# Fitting a nanobody to the helices and loops of AlpA

This site poses a mixed chemical problem. Leucines and a tryptophan offer a greasy surface, but acidic side chains border one part of it and basic side chains another. A binder must cover the hydrophobic patch while giving those charges suitable partners.

The target is the DNA-binding transcriptional regulator AlpA from Actinomycetes, and the binder is a 118-residue nanobody. All structures and binding outcomes here are computed predictions, not laboratory measurements.

Target sequence: MLIMNPEGLTLMATTAGKPMTVAEFCTELGIARSTFYDRRQKGRAPRCLKLPNGDLRIRRTDYDRWLSSLEDAA

Starting nanobody: EVQLVESGGGLVQPGRSLTLSCAASGFTDGIYVDGWYRQAPGKQRELVAAIIGSRMAYADSVKGRFTISRDNAKNSIYLQMNSLRPEDTALYYCARLLIRDDDNYMVWGQGTQVTVSS

The two are predicted to dock like this:
């Protein structure tokens, strides 16, 4: 199980507001960029915004939703 | 071979602080949920704190007193324990959950003893 049902457990978001870059996401999770893109291709990464210049961003709400899906999959 | 090794346990007086460390080795690149668990004599093992990315979670009994953190550069996970109480006496385990496509896989350390006694 991913994170087991500890009584009274509270999840804390560390930041709110500004969307993350892919680099920021990878640094935070401690993964290589190639791991992020591989997971995205498989539908196992957070939903991304595609900017007009082609860059990707991850809204904090989508990041939090993705983290919660990992917890629920446990 | 993957391994987690805890250190920093010991005997301390109530109200004091300790920092536990967990060194991770042998792991490949991946998404991990790291945690500290504890088991007191005669009790079931319980989750104390968990961390993934910027998100942390704590048992109610330790909120405001304990802080989990992770240093990816040092491959280490920490538990800062403040305002320790005799009820915190337990064997503390570091654990890492590997998030995989088909299944999840948990790795455990051998534990470090924390004893809080006057």
């Amino acid at each position: 199980m991913l994170i087991m049902n500890p009584e009274g457990l509270t999840l804390m978001a560390t930041t709110a507001g500004k969307p993350m870059t892919v680099a920021e996401f990878c640094t935070e999770l401690g993964i290589a960029r190639s791991t992020f893109y591989d997971r995205r291709q498989k539908g196992r990464a957070p939903r991304c915004l595609k900017l007009p210049n082609g860059d990707l961003r991850i809204r904090r709400t989508d990041y939090d939703r993705w983290l919660s899906s990992l917890e629920d999959a446990a | 071979e993957v391994q987690l090794v805890e250190s920093g346990g010991g005997l301390v007086q109530p109200g004091r602080s300790l920092t536990l460390s967990c060194a991770a080795s042998g792991f490949t690149d991946g998404i991990y949920v790291d945690g500290w668990y504890r088991q007191a004599p005669g009790k079931q093992r319980e989750l104390v704190a968990a961390i993934i990315g910027s998100r942390m979670a704590y048992a109610d009994s330790v909120k405001g007193r304990f802080t989990i953190s992770r240093d990816n550069a040092k491959n280490s996970i920490y538990l800062q324990m403040n305002s320790l109480r005799p009820e915190d006496t337990a064997l503390y385990y570091c654990a890492r959950l590997l998030i995989r496509d088909d299944d999840n896989y948990m790795v455990w350390g051998q534990g470090t003893q924390v004893t809080v006694s006057s």

Numbering runs sequentially along each chain, without an antibody scheme. Mutations are always in the binder, whose three binding loops are CDR1, CDR2 and CDR3. Each variant is built from and compared with the current lead, the best design so far, and its mutations carry forward only if it takes that place.

## CDR2 and the target's C-terminal helix

The first variant changes S to R at position 54, L to I at 97 and N to M at 104. S54 hydrogen-bonds to target E28, L97 grazes target M1, and N104 has no steady partner. Predicted binding afterward is weaker. No reliable pose emerges, so the cause cannot be traced to a contact.

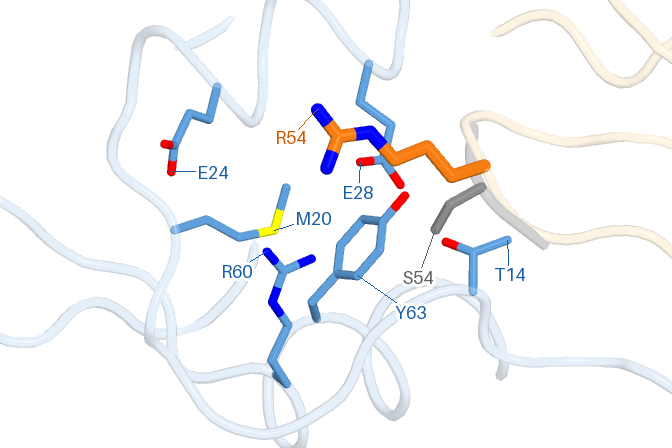
S to R at position 54, overlaid on the earlier pose, with the old side chain gray, the new orange, and target residues including E28 and R60 blue. Dashes in these pictures mark polar contacts in a single prediction; some don't hold up in repeat predictions, and the text doesn't count them.

Next come A to Y at position 50 and I to L at 52. A50 brushes target I3, and I52 rests on target L67. With these applied, contact with the target is expected to strengthen, and both enter the current lead. Y50 packs against and hydrogen-bonds to target E71, while L52 reaches target L67 and L70. Either the added polar bond or the broader hydrophobic cover could explain the gain.

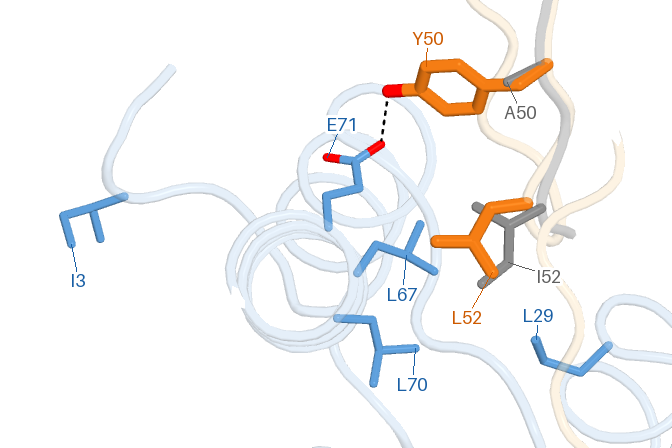
A to Y at position 50 and I to L at 52, beside target L67, L70 and E71.

V to I at position 33, which lacks a steady contact, is paired with Y to A at 50, the partner of target E71. The pair is predicted to reduce affinity. I33 only skims target L70 and A74, and A50 skims target L9. Losing the tyrosine's hold on the glutamate is the likely cost.

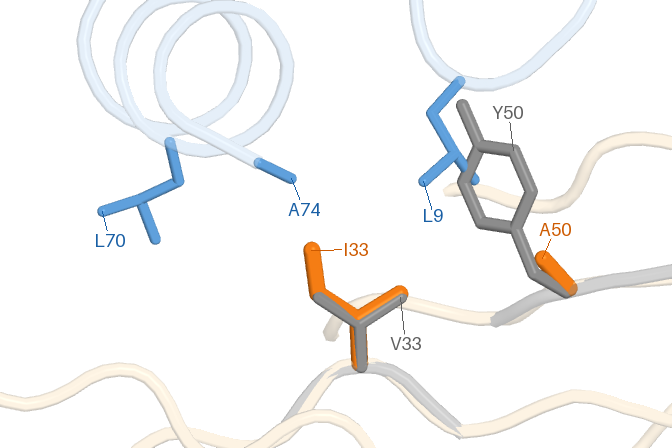
V to I at position 33 and Y to A at 50, overlaid on the new pose near target L9, L70 and A74.

Another variant combines T to I at position 28, Y to A at 50, L to I at 52 and L to F at 98. Only Y50 and L52 have steady partners, target E71, L67 and L70. The set leaves a far weaker predicted binder, with no dependable pose. Undoing the CDR2 pair probably contributes.

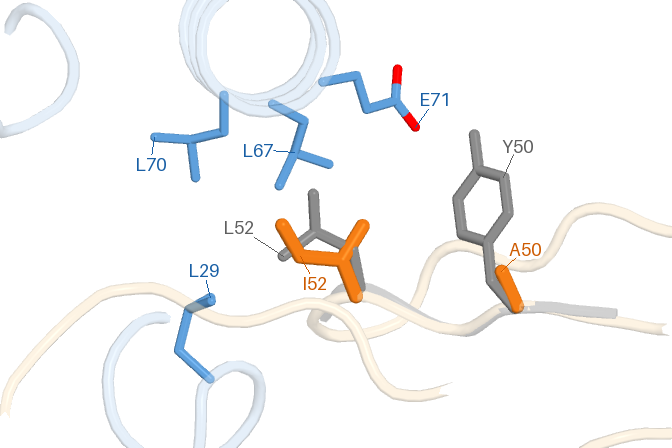
Y to A at position 50 and L to I at 52, overlaid on the earlier pose near target L67, L70 and E71.

## CDR3 and the helix-facing side chains

In CDR3, L to I at position 97 accompanies R to G at 100. L97 grazes target A74, and R100 holds nothing steadily. Relative to the current lead, the modelled interaction is stronger, so both are kept. I97 has no steady contact and G100 only brushes target R44, but binder D101 regains a backbone hydrogen bond to that arginine. Removing a positive charge or adding flexibility may let the loop settle against this basic patch.

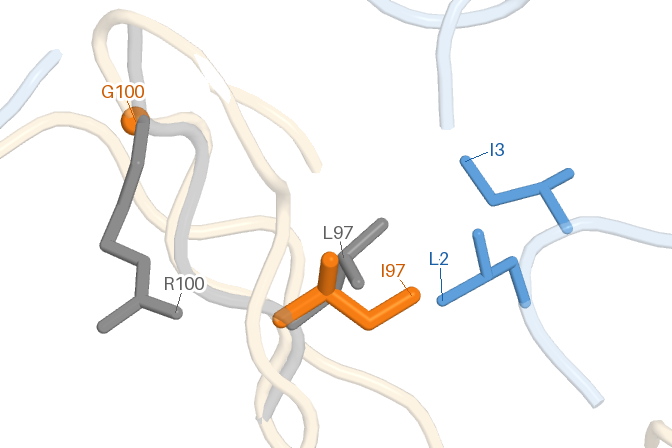
L to I at position 97 and R to G at 100, overlaid on the new pose with target L2 and I3.

Y to N at position 50 replaces a partner of target E71, while A to Y at 57 enlarges an unengaged residue. Computed binding is weaker. Neither new side chain finds a steady partner, and the pose shifts. Asparagine is polar but probably too short to stand in for tyrosine.

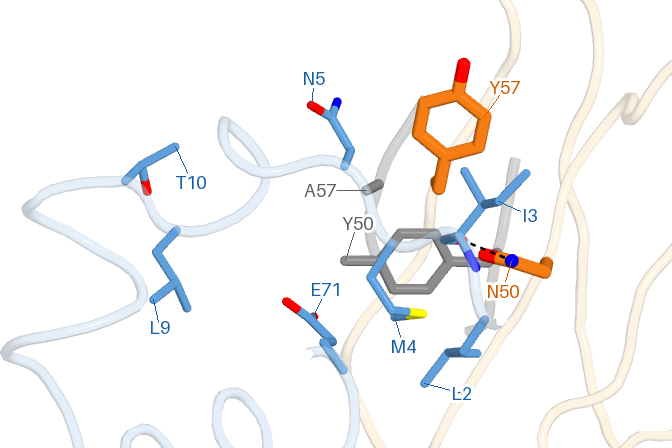
Y to N at position 50 and A to Y at 57, near target L9, T10 and E71.

R to L at position 55 comes with D to E at 102. R55 forms salt bridges with target D64 and E71, hydrogen-bonds to target S68 and lies against target L67; D102 grazes target R44. With these mutations, binding is expected to weaken greatly. No reliable pose remains, plausibly because leucine can supply packing but none of arginine's polar bonds.

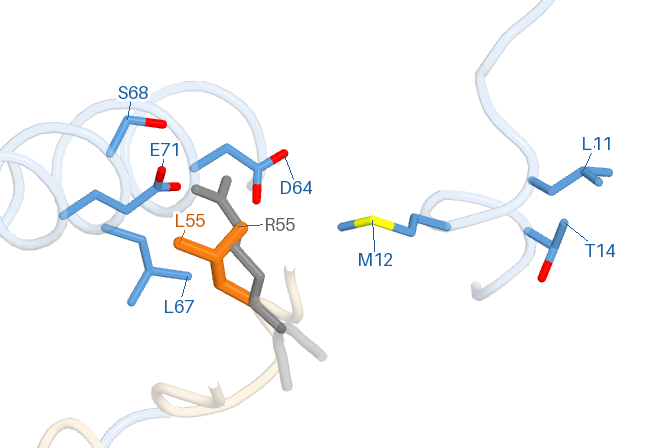
R to L at position 55, among target D64, L67, S68 and E71.

Three reversions follow: Y to A at position 50, L to I at 52 and I to L at 97. Y50 and L52 cover target E71, L67 and L70, while I97 is unengaged. The prediction is a large drop in affinity. A50 holds nothing, I52 keeps only target L67, L97 grazes target A74, and binder R55 stops packing against target E71. This suggests that the CDR2 side chains support one another along the helix.

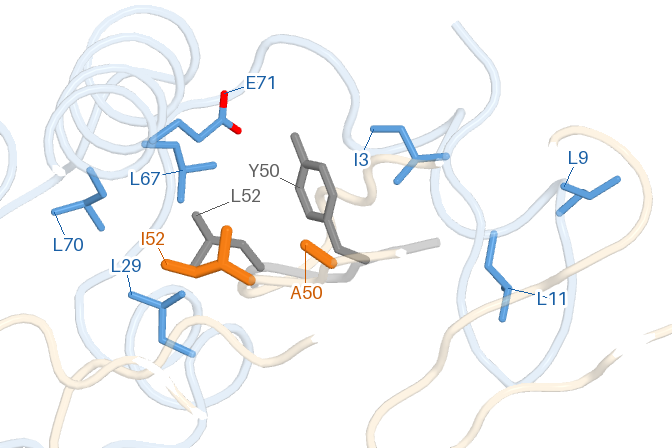
Y to A at position 50 and L to I at 52, facing target L67, L70 and E71.

## Polar contacts across the three loops

D to E at position 29 is paired with D to S at 102. D29 hydrogen-bonds to target T35 and the backbone of target A32, and D102 brushes target R44. The pair leaves a weaker predicted binder. E29 keeps the same contacts and S102 has none, but binder R70 and N104 lose hydrogen bonds to the target backbone. The longer acid may keep its partners by nudging the rest of the nanobody.

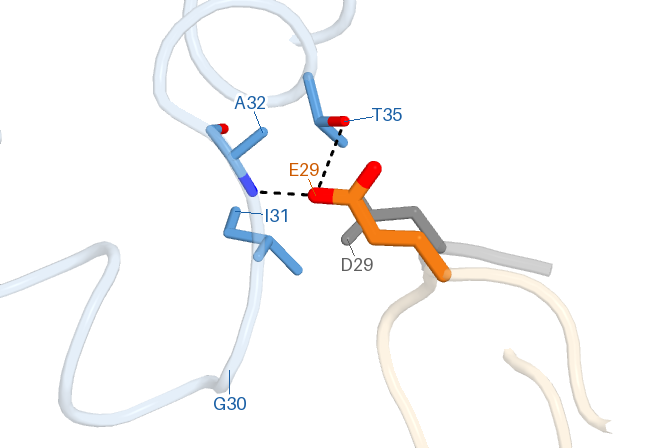
D to E at position 29, beside target I31, A32 and T35.

The next variant makes L to V at position 52, G to H at 53, Y to F at 58 and N to I at 104. L52 covers target L67 and L70, G53 grazes target E28, L29 and Y63, Y58 is unengaged, and N104 hydrogen-bonds to the backbone of target A73. Against the current lead, the modelled interaction is far weaker. With no trustworthy pose, lost packing, crowding and a lost hydrogen bond all remain possible causes.

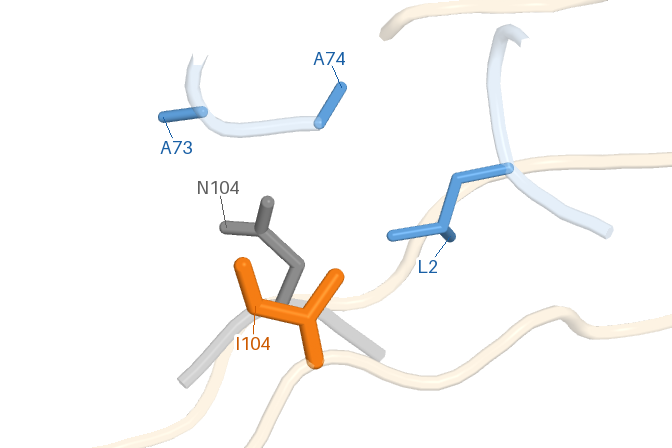
N to I at position 104, overlaid on the earlier pose near target A73 and A74.

R to Y at position 55 joins I to L at 99 and D to E at 101. R55 bridges target D64 and E71, I99 rests on target A74, and D101 pairs with target K42. Predicted binding is much weaker, and the pose is unresolved. Losing arginine's charge is the most drastic chemical change, although the two conservative swaps could also matter.

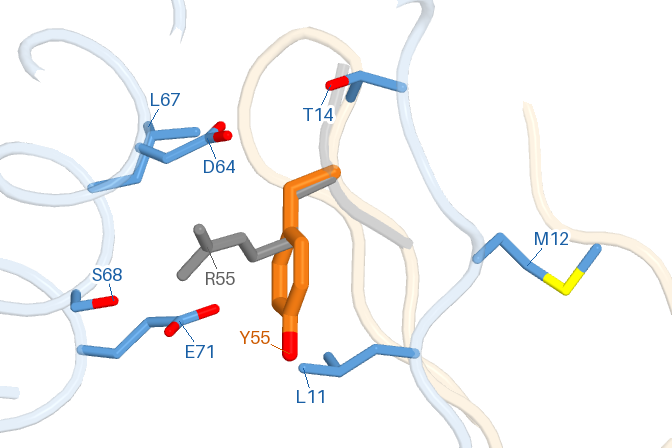
R to Y at position 55, overlaid on the earlier pose near target D64, S68 and E71.

V to Y at position 33, an unengaged site, is combined with G to H at 53, S to M at 54 and R to F at 55. G53 and S54 lie by target E28, and R55 spans target D64 and E71. Contact with the target is expected to weaken sharply. No convincing pose forms; bulky, largely uncharged side chains probably suit this acidic edge poorly.

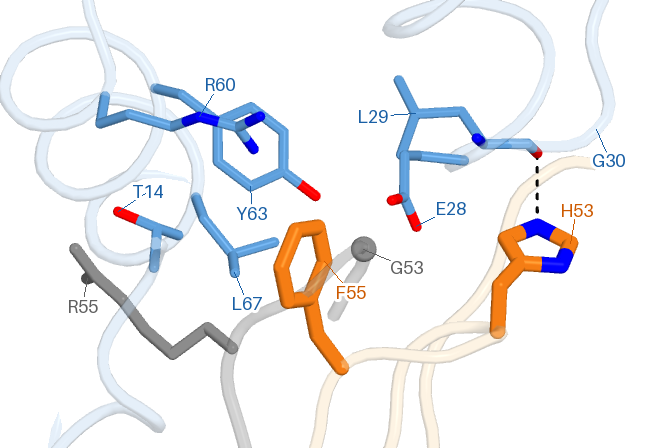
G to H at position 53 and R to F at 55, near target E28, Y63 and L67.

D to I at position 29 and R to S at 55 replace the partners of target T35 and of target D64 and E71. The variant is predicted to reduce affinity greatly and has no settled pose. Isoleucine's side chain cannot hydrogen-bond, and serine is short and neutral, so two anchors probably go at once.

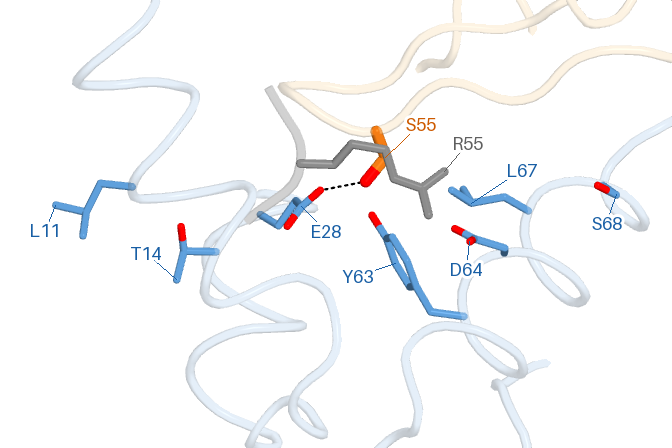
R to S at position 55, near target D64, L67 and S68.

L to V at position 52 comes with D to Y at 101 and M to V at 106. L52 touches target L67 and L70, D101 pairs with target K42, and M106 is unengaged. This leaves a weaker binder in the prediction. V52 loses target L70, and V106 grazes target L2. Y101 hydrogen-bonds to target D38 and lies against target R39, K42 and R44, but these additions apparently fail to offset the lost salt bridge and other contacts.

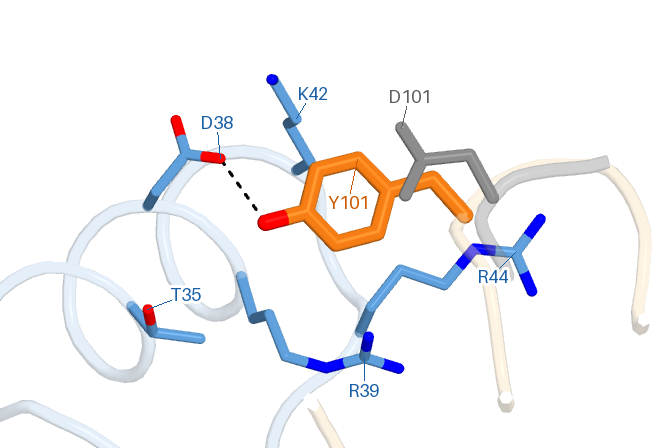
D to Y at position 101, among target D38, R39, K42 and R44.

## CDR1 and the neighbouring target loop

CDR1 now receives T to I at position 28, G to K at 30, Y to K at 32 and V to I at 33. Only binder G30 has even a light contact, with target I31. Relative to the current lead, the computed interaction is stronger, and all four carry forward. K32 hydrogen-bonds to the backbone of target G30, while the others make glancing contacts. That bond is a plausible contributor, but no variant isolates it.

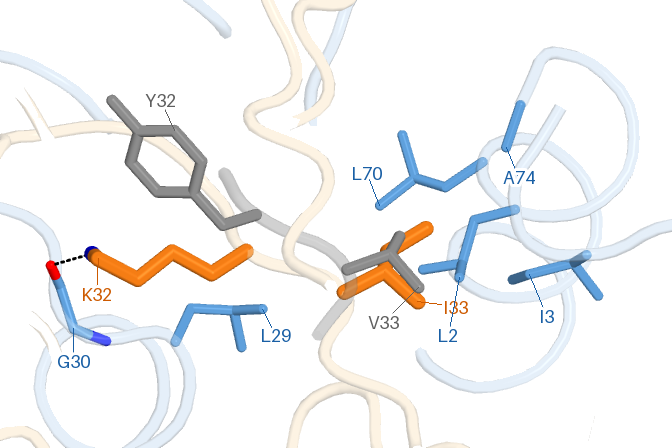
Y to K at position 32 and V to I at 33, near target I3, G30 and L70.

I to W at position 31 is combined with R to M at 55 and A to W at 59. Binder I31 nestles against target L29, R39, W66 and L70, R55 bridges target D64 and E71, and A59 brushes target L9. Predicted binding is far weaker, with no reliable pose. Methionine lacks the charge for salt bridges, and the tryptophans may add crowding.

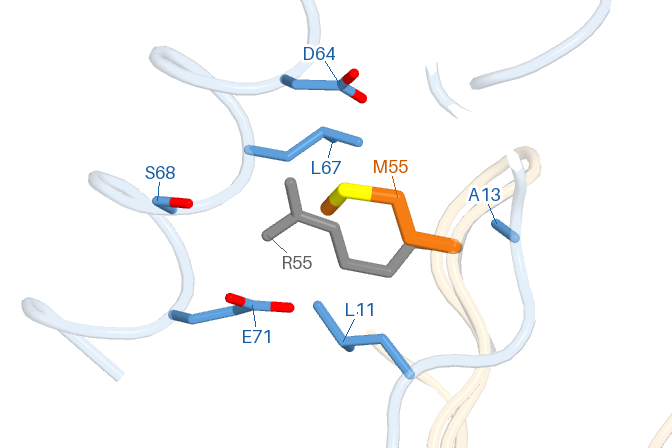
R to M at position 55, overlaid on the earlier pose near target D64, L67 and E71.

## The CDR2 turn and the acidic edge

Next are K to L at position 30, S to K at 54 and G to E at 100. K30 skims target residues 29 to 31, S54 hydrogen-bonds to target E28, and G100 grazes target R39. With these applied, binding is expected to strengthen, and the variant becomes the current lead. K54 lies against target E28, L30 brushes target I31, and E100 has no steady partner, while binder I99 gains target L70. Better overall charge matching may help, though the contacts do not clearly explain the gain.

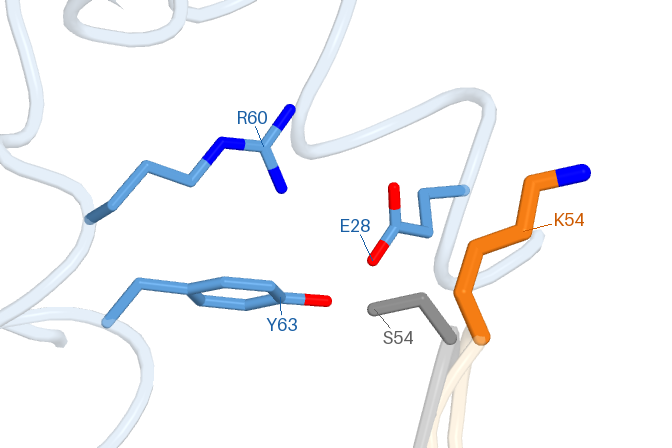
S to K at position 54, beside target E28, R60 and Y63.

L to G at position 30 accompanies G to Q at 53, A to S at 57 and I to V at 97. L30 and G53 touch the target only lightly, while A57 rests on target L11 and I97 on target L2. The predicted loss of affinity is large. Q53 engages target E28 and L29, but the pose shifts, S57 and V97 lose their partners, and binder Y50 loses its hydrogen bond to target E71. A side chain at 53 may lever the loop out of place.

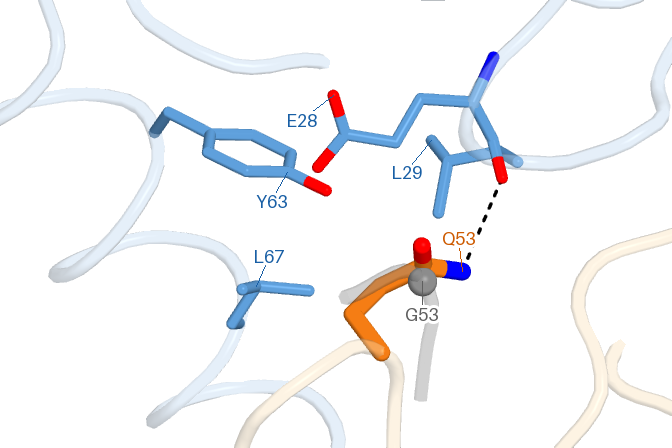
G to Q at position 53, near target E28, L29 and Y63.

Y to W at position 50 joins K to R at 54 and M to L at 56. Y50 contacts target I3, L9 and E71, K54 meets target E28, and M56 pairs backbone to backbone with target M12. The result is a far weaker predicted binder. W50 keeps only packing with target E71, and L56 disengages. R54 forms a salt bridge with target D64 but approaches positive target R60, while binder R55 loses its own bridge to that aspartate. The adjacent arginines may be competing for one acid.

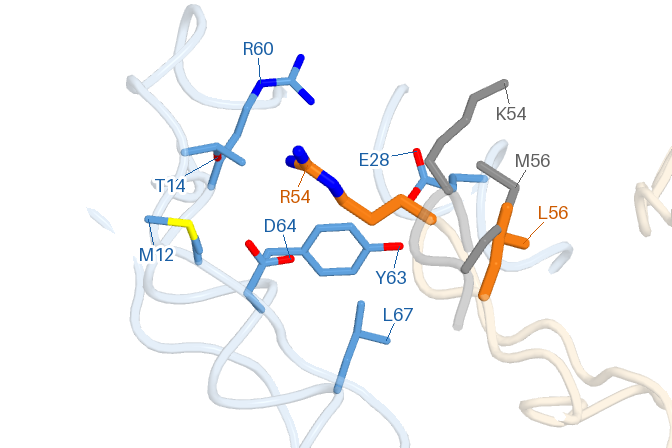
K to R at position 54 and M to L at 56, near target M12, R60 and D64.

## The whole interface

The best design is the lead that acquires L30, K54 and E100. It also carries I28, K32, I33, Y50, L52 and I97, and is predicted to bind far better than the starting nanobody.

Final sequence: EVQLVESGGGLVQPGRSLTLSCAASGFIDLIKIDGWYRQAPGKQRELVAYILGKRMAYADSVKGRFTISRDNAKNSIYLQMNSLRPEDTALYYCARILIEDDDNYMVWGQGTQVTVSS

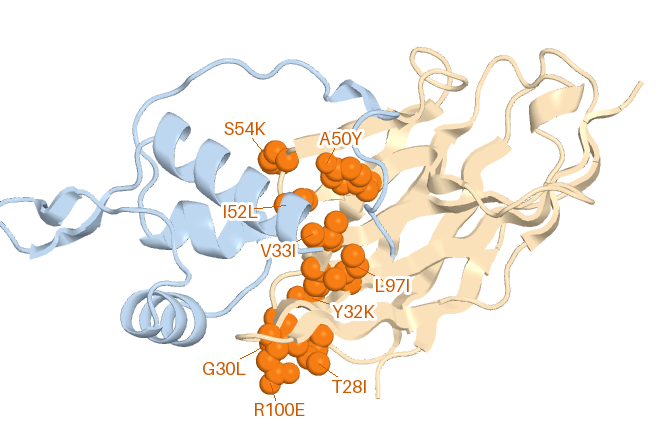
The final complex, with the target pale blue, the binder pale orange and side chains that differ from the start as orange spheres.

The predictions favor a CDR2 that combines hydrophobic cover with polar partners: tyrosine at 50 for target E71, leucine at 52 for target L67 and L70, and arginine at 55 to span target D64 and E71. Glycine suits 53, lysine is accommodated at 54, and the backbones of binder M56 and Y58 pair with target M12 and T10.

Around this core, they favor a short acid at 29 for target T35, a medium-sized hydrophobic residue at 31 for target W66, and a hydrogen-bond donor at 32 for the target backbone. Aspartates at 101 and 102 answer target K42 and R44.

They disfavor replacing binder R55, substituting Y50 or L52, adding bulk at 53, and placing a second arginine at 54. Because every variant changes several residues, these preferences are inferences from recurring patterns. Throughout, a new contact appears useful only when the existing anchors can stay in place.